User: The target is the probable 5-hydroxyisourate hydrolase R09H10.3 from Rhabditomorpha, and the binder is a 120-residue nanobody. Where do they meet?

Target sequence: MNKFSLFFALTATLMTITESAVPTASISAHVLDISGGSPAGGVQILAYIQQNDDWTKIGSEFTQDNGRVDWVSPDFTLIPGTYRLVYITEPYYKAKNVESFYPYVEVVFNIRDATQHYHVPLTLSPWGYSTYRGS

Starting nanobody: QVQLVESGGALVQPGGSLRLSCAASGFTFSTSDMSWYRQAPGKEREWVAAILTLNNFKSYEDSVKGRFTISRDDARNTVYLQMNSLKPEDTAVYYCARADKSGDRKLLYWGQGTQVTVSS

The two are predicted to dock like this:
């Protein structure tokens, strides 16, 4: 190795720490009580990822007063896989003295690209719900 | 300063094996989730495998399941990718990555990569 090549190698070793930053994904949720047209605060959302046909719990969060959870699993690094959110909706309606059909609602979905953000809203009423991939 | 240095890439024949290593520094390694990504020529970088601190959770992209094994050595701040039964489609630059598990603008750090070429 000539002196120029050795100098370049030593300089590269001492000077270069090359880092690339790429946004990593998260799962957020929102619960809207469509029967009153208002956000549903205080709803517990349990989050799971599937591994070998079993569910591993990765989070447990409560919706804020605006009905939102920014991170259903704040300590879990998002990876590709099958996820399940369990919206514990019965206590919300019991606190309002409203009968509801659902003890809870489950939404199962696939994440193929773990570099994106995924929003999973739930529009909820005592006798019906809908969900979709939001933004 | 976060530093990830991949090594162990080589030219191998189909059916061969390689072990990649990633030496990490500049962060608390034992509490960090780690991943491997790869990028083939003309393709986008894709996720290959992850090892998470939660329950020692390991996960793999479908095309490598059963052939690749991710592991870590917290005493050496090193993550490994054991690659068996290599195929030409595994040809890529392999990157070790530290995944950010919080914040709404996630930052994924990786090094310069190591070239794996699977060819007769």
């Amino acid at each position: 190795m000539n002196k120029f090549s050795l100098f370049f190698a030593l300089t590269a070793t001492l000077m270069t720490i090359t880092e690339s930053a790429v946004p990593t994904a998260s799962i957020s949720a929102h619960v809207l009580d469509i029967s009153g047209g208002s956000p549903a605060g205080g709803v517990q959302i349990l989050a799971y990822i599937q591994q070998n046909d079993d569910w591993t719990k990765i989070g447990s969060e409560f919706t804020q007063d605006n009905g939102r959870v920014d991170w259903v699993s704040p300590d879990f690094t998002l990876i590709p896989g099958t996820y399940r959110l369990v919206y514990i909706t019965e206590p919300y309606y019991k606190a309002k003295n409203v009968e509801s059909f659902y003890p809870y609602v489950e939404v199962v979905f696939n994440i193929r690209d773990a570099t994106q953000h995924y929003h999973v809203p739930l529009t909820l009423s005592p006798w019906g719900y809908s969900t979709y991939r939001g933004s | 300063q976060v530093q990830l240095v991949e090594s162990g890439g080589a030219l191998v024949q189909p059916g061969g094996s390689l072990r990649l290593s990633c030496a990490a520094s500049g962060f608390t390694f034992s509490t960090s989730d780690m991943s491997w990504y790869r990028q083939a020529p003309g393709k986008e970088r894709e996720w290959v495998a992850a090892i998470l601190t939660l329950n020692n959770f390991k996960s793999y992209e479908d095309s490598v399941k059963g052939r690749f094994t991710i592991s870590r050595d917290d005493a050496r701040n090193t993550v490994y990718l054991q690659m068996n039964s290599l195929k030409p489609e595994d040809t890529a630059v392999y990157y070790c990555a530290r995944a950010d598990k919080s914040g709404d603008r996630k930052l994924l750090y990786w090094g310069q990569g190591t070239q794996v070429t699977v060819s007769s």

Model: Mostly at the target's loops. Numbering sequentially along each chain, the nanobody's CDR2 covers target F76, T77 and I79 and reaches strand residues I49 and Q51. CDR1 meets target T77, while CDR3 runs along target E19 to T24 and touches W71. All structures and binding outcomes here are computed, not measured.

User: With the start as the current lead, is the L52→A variant worse at binding?

Model: Yes, it is predicted to be worse. Binder L52 in CDR2 rests against target F76, T77 and I79, and with alanine there is no reliable bound arrangement. The methyl group is probably too small to cover this largely nonpolar patch.

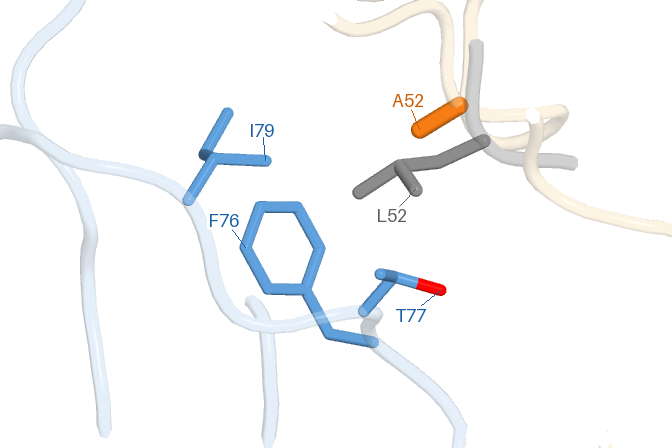
L52→A beside target F76, T77 and I79, with the old side chain gray, the new one orange and target residues blue. These views use one predicted model apiece and draw its polar contacts as dashes; only those that persist from model to model count as bonds in the text.

User: What is the expected outcome of D104→Y?

Model: Probably diminished binding. Binder D104 in CDR3 only grazes target W71, and the tyrosine variant cannot be placed with confidence. A bulky ring may be hard to accommodate, though so faint a contact explains little.

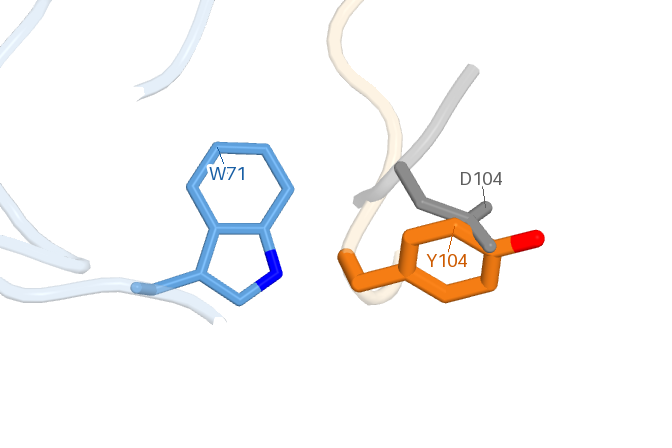
D104→Y laid onto the earlier design's pose, near target W71.

User: True or false: K101→V/G103→M binds less tightly than the current lead.

Model: True, as predicted. Neither CDR3 residue holds a lasting contact with the target beforehand, yet the variant has no dependable pose. The loop's shape may be disturbed, but neither substitution can be singled out.

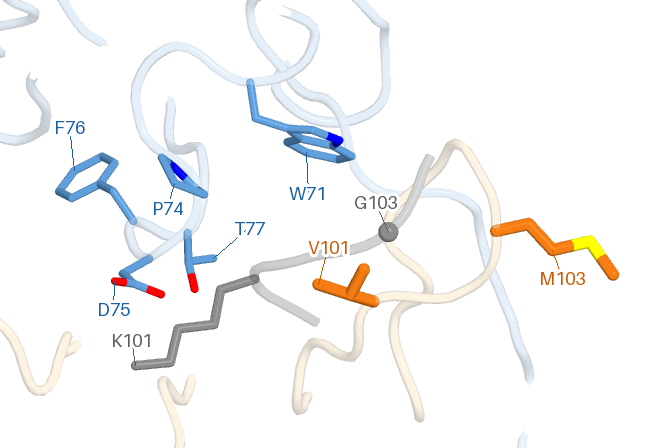
K101→V/G103→M laid onto the earlier design's pose, with target W71, P74, D75, F76 and T77.

User: Is D33→S/Y109→W a stronger or weaker binder?

Model: Weaker, by prediction. Binder D33 in CDR1 hydrogen-bonds to target T77, and binder Y109 in CDR3 lies against target E19. Shortening one and enlarging the other leaves no convincing complex, and either could be responsible.

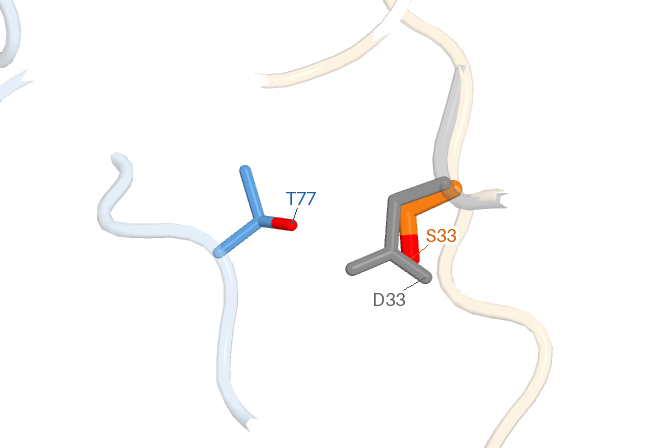
D33→S laid onto the earlier design's pose, beside target T77.

User: Can F57→L/G103→A out-bind the current lead?

Model: No, the prediction is a tie, so the start remains the lead. Binder F57 in CDR2 touches target I49, Q51 and I79, whereas the smaller leucine keeps only Q51. Binder position 103 makes no lasting contact either way. The contacts do not explain why the lost coverage is tolerated.

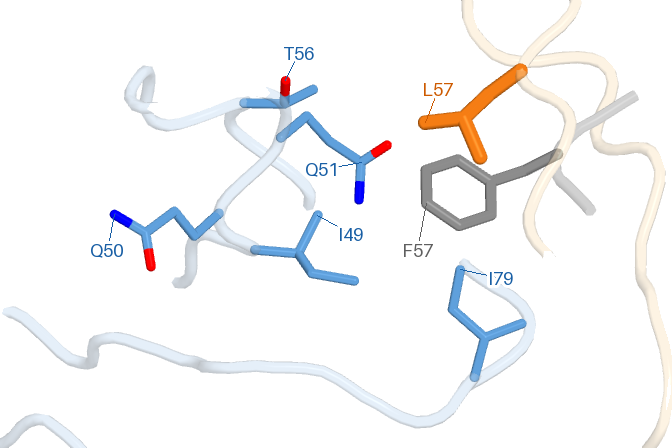
F57→L among target I49, Q50, Q51, T56 and I79.

User: Give a verdict on K106→Q/L107→Y: tighter, looser or the same?

Model: Tighter in the prediction, and this becomes the current lead. In CDR3, glutamine 106 keeps the lysine's contact with target W71 but loses its backbone hydrogen bond to target T24. Binder 107 leaves target A21 and just brushes E19. Elsewhere, binder K101 gains target W71 and binder Q112 gains target M15, while binder L108 loses its backbone bond to target V22. This suggests the loop resettles, with no clear credit to either substitution.

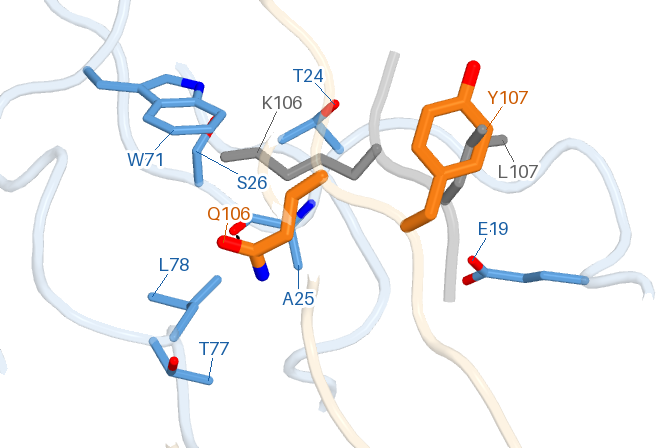
K106→Q/L107→Y with target residues including E19, T24, W71 and T77.

User: Is L52→I/K58→I worse at binding than this lead?

Model: No, it is predicted to be better, and both CDR2 substitutions carry forward. In the preceding lead, binder L52 reaches only target F76 and T77; isoleucine adds I79. Binder 58 goes from skimming target Q51 to hydrogen-bonding it through the binder's backbone. Binder D33 also gains a bond to the backbone of target T77, binder K101 meets T77, and binder Q106 pairs backbones with target T24, although the target M15 contact goes. The pair may seat the nanobody more snugly.

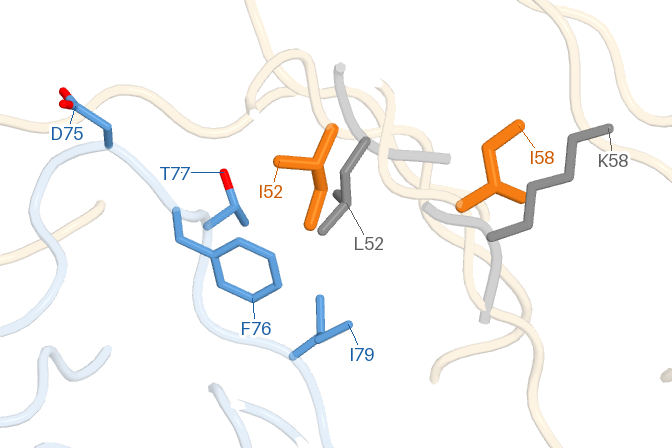
L52→I/K58→I with target D75, F76, T77 and I79.

User: What outcome is expected for I52→L/I58→F?

Model: Probably reduced binding, so both isoleucines stay. Binder 52 still touches target F76, T77 and I79, and binder 58 keeps its backbone bond to target Q51. However, binder D33 loses its bond to the backbone of target T77, and binder K101 stops resting against T77. Side-chain shape may therefore matter through the positioning of other residues.

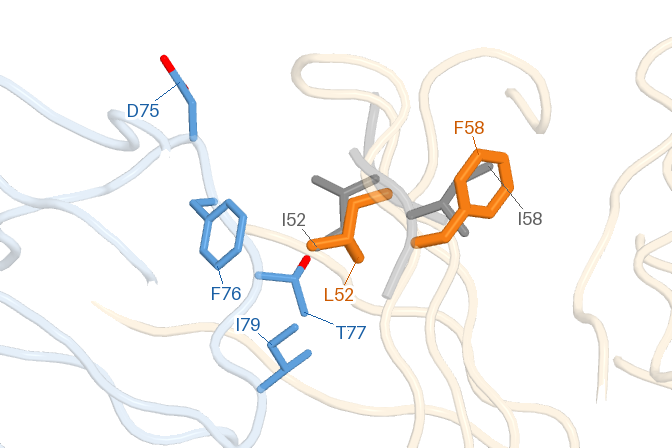
I52→L/I58→F with target D75, F76, T77 and I79.

User: True or false: F57→L/R105→E binds less tightly than the current lead.

Model: True, its modelled binding is weaker. Binder F57 now spans target I49, Q51, T56, F76 and I79, while leucine retains only Q51 and F76. In CDR3, R105 lies against target H117, but the shorter, oppositely charged glutamate finds no steady partner. Binder K101 also loses packing against target W71 and T77, as does binder Q106 against T77. Either substitution could account for the decline.

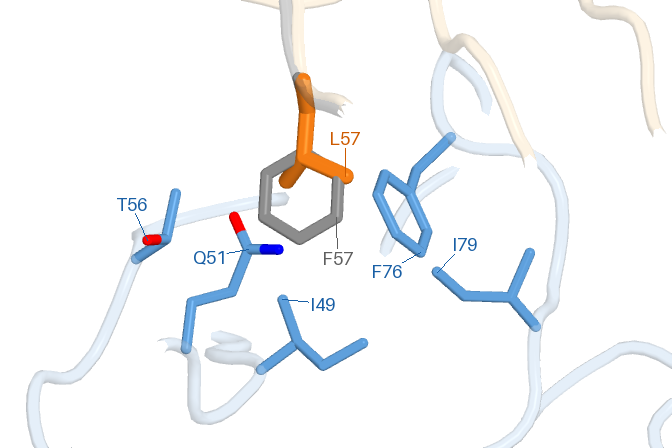
F57→L among target I49, Q51, T56, F76 and I79.

User: Is K101→M/L108→Y stronger or weaker?

Model: Weaker, as computed. Binder K101 touches target W71 and hydrogen-bonds to T77; methionine touches W71 and P74 but lacks the amino group for that bond. Also in CDR3, tyrosine 108 stays against target T24, exchanging the leucine's backbone bond with target V22 for a bond to the backbone of target A114. The new contacts apparently do not repay the losses.

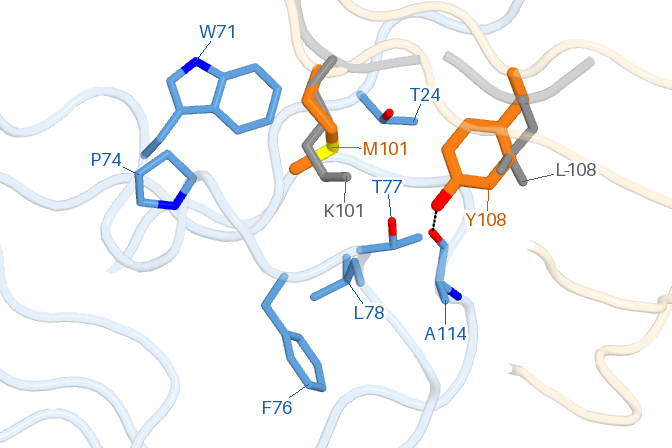
K101→M/L108→Y with target residues including T24, W71, P74, T77 and A114.

User: Can D33→S alone out-bind the current lead?

Model: No, it is predicted to fall far short. Binder D33 nestles against target T77 and hydrogen-bonds to both its side chain and its backbone. Serine keeps only the side-chain bond. Binder K101 and Q106 also lose packing against target T77, and Q106 loses a bond to target T24. The longer carboxylate seems to anchor this region in a way a hydroxyl cannot.

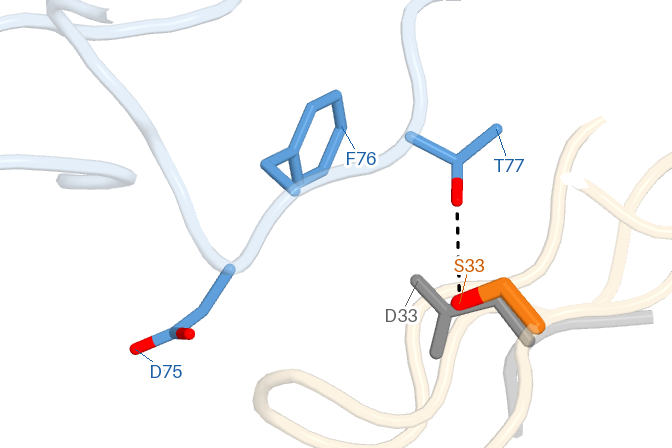
D33→S beside target D75, F76 and T77.

User: What is the verdict on Y107→R: tighter, looser or the same?

Model: Tighter, by prediction, making it the current lead. The binder's tyrosine lies over target A21 and P23, whereas arginine lies against V22. Binder K101 shifts from target T77 toward P74 and D75, and binder R105 gains target T24 as binder Q106 loses its bonds there. No salt bridge appears for the new arginine, so the benefit may come from a rearranged CDR3.

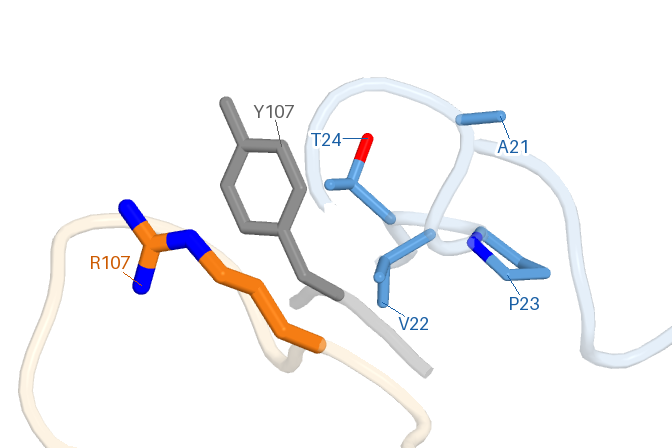
Y107→R along target A21, V22, P23 and T24.

User: Is D104→L worse at binding than that lead?

Model: No, their predicted binding is comparable, and aspartate stays. Binder D104 skims target D70 and W71, and leucine adds only a light touch on target S26. This peripheral position does not seem to need its charge, although tyrosine fares worse in the starting design.

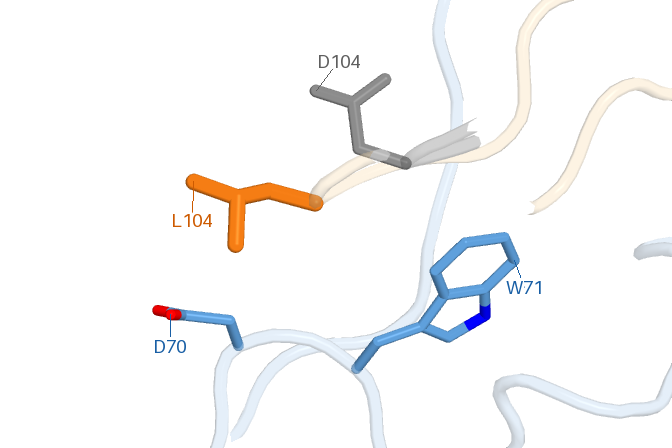
D104→L near target D70 and W71.

User: What is expected from I52→H?

Model: Probably diminished binding. Histidine keeps the isoleucine's contacts with target F76, T77 and I79 and adds a hydrogen bond to the T77 backbone. But binder D104 now presses against the similarly charged target D70, and binder R105 leaves target S26. That repulsion, or the cost of burying a polar ring, may outweigh the added bond.

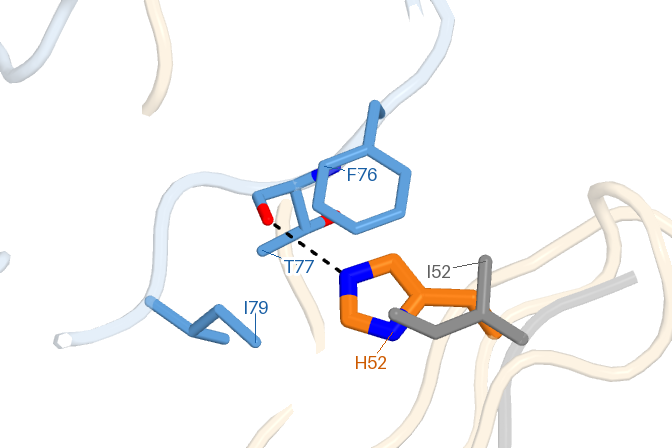
I52→H against target F76, T77 and I79.

User: True or false: K101→F binds less tightly than the current lead.

Model: True, and the predicted loss is large. Binder K101 stretches along target W71, P74, D75 and F76, while the phenylalanine variant has no trustworthy placement. A flexible chain with a positive tip plausibly suits this mixed aromatic and acidic surface better than a rigid ring. The variants containing valine or methionine here are consistent with that reading.

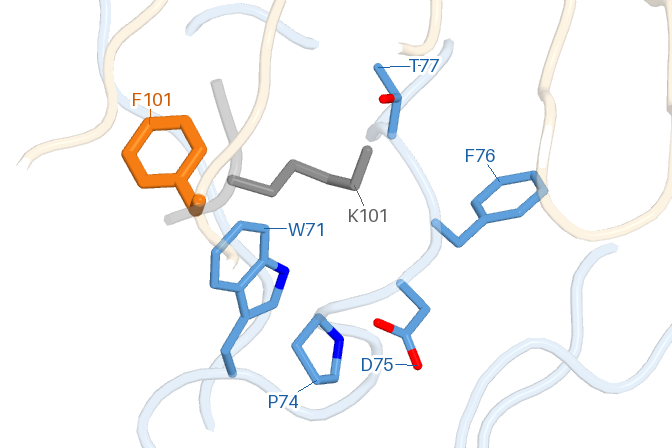
K101→F laid onto the earlier design's pose, with target W71, P74, D75, F76 and T77.

User: Is Q106→V stronger or weaker?

Model: Much weaker, as modelled. Binder Q106 fits among target A25, W71, T77 and L78, pairing backbones with A25 and hydrogen-bonding to the L78 backbone. Valine retains only W71. Binder R105 also loses target A25, S26 and its bond to H117, though binder K101 regains target T77. Valine probably lacks both the reach and the amide needed to link these target loops.

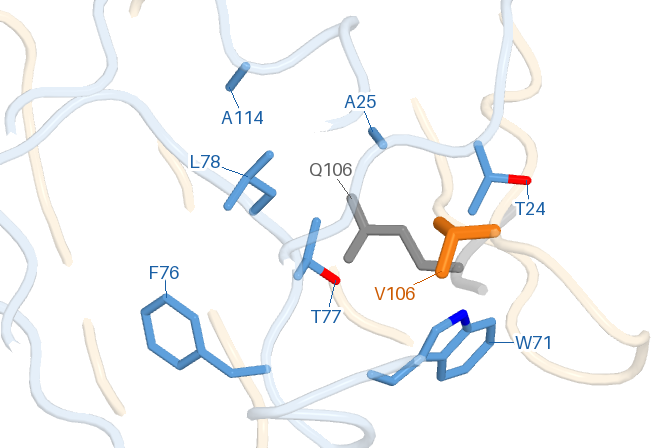
Q106→V with target residues including A25, W71, T77 and L78.

User: Can G103→Y out-bind the current lead?

Model: No, it falls short in the prediction. Binder G103 lightly touches target W71, and tyrosine finds no stable contact. Binder K101 loses target P74, binder R105 its bond to target H117, and binder L108 its backbone bond with target P23. Such scattered losses suggest a change in loop shape.

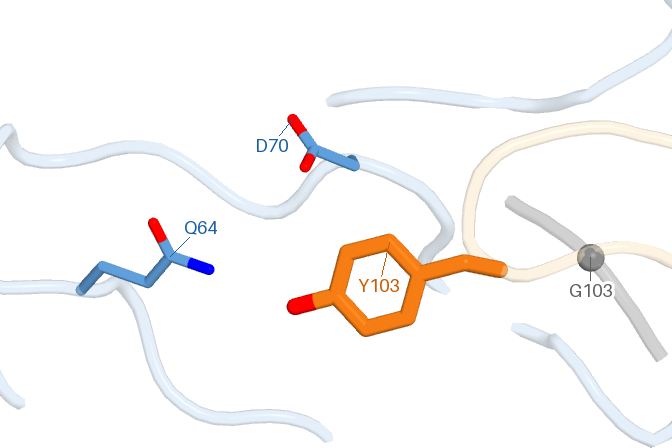
G103→Y with target Q64 and D70.

User: And G103→A: tighter, looser or the same?

Model: Looser, by prediction, so glycine stays. Alanine gives up the faint touch on target W71. Binder K101 and L108 suffer the same losses as with tyrosine, and binder R105 leaves target A25. This lead's loop may rely on glycine's backbone freedom, though the earlier tie for F57→L/G103→A suggests that this depends on context.

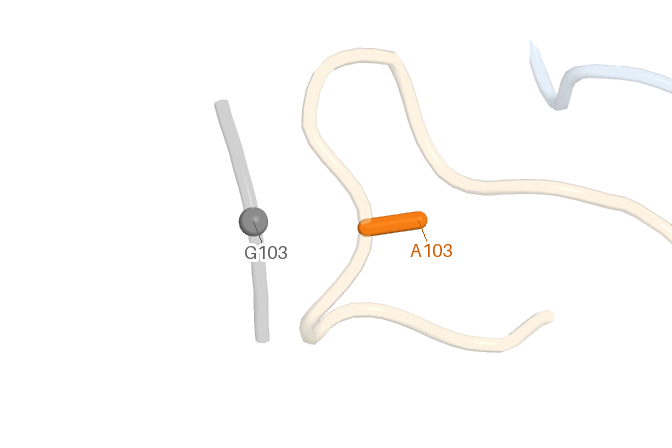
G103→A, with no target residue close enough to be drawn.

User: Which design is best overall?

Model: The one carrying L52→I/K58→I/K106→Q/L107→R. Its predicted binding is far better than the start's, and its modelled interface is moderately confident.

Final nanobody: QVQLVESGGALVQPGGSLRLSCAASGFTFSTSDMSWYRQAPGKEREWVAAIITLNNFISYEDSVKGRFTISRDDARNTVYLQMNSLKPEDTAVYYCARADKSGDRQRLYWGQGTQVTVSS

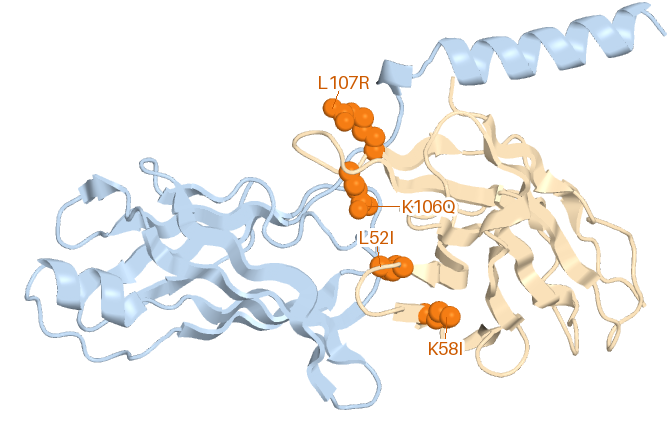
The whole final complex, with the target pale blue, the binder pale orange and side chains that differ from the start as orange spheres.

User: What does this target want from a binder?

Model: The predictions favor a polar anchor beside a hydrophobic patch. Aspartate at binder 33 holds target T77, while binder I52, L54 and F57 cover the surface around target F76 and I79. Isoleucine is favored at binder 58 too, though only assessed together with position 52.

In CDR3, they favor lysine at 101 along target W71 and D75, glutamine at 106 linking target A25 and L78, and arginine at 107 against target V22. Binder R105, Y109 and the L108 backbone add hydrogen bonds to target H117, E19 and P23 respectively, although no variant isolates their worth. Glycine suits binder 103, and 104 accepts aspartate or leucine.

On the binder, the predictions argue against serine at 33, alanine or histidine at 52, hydrophobic replacements at 101, tyrosine at 103 or 104, and valine at 106.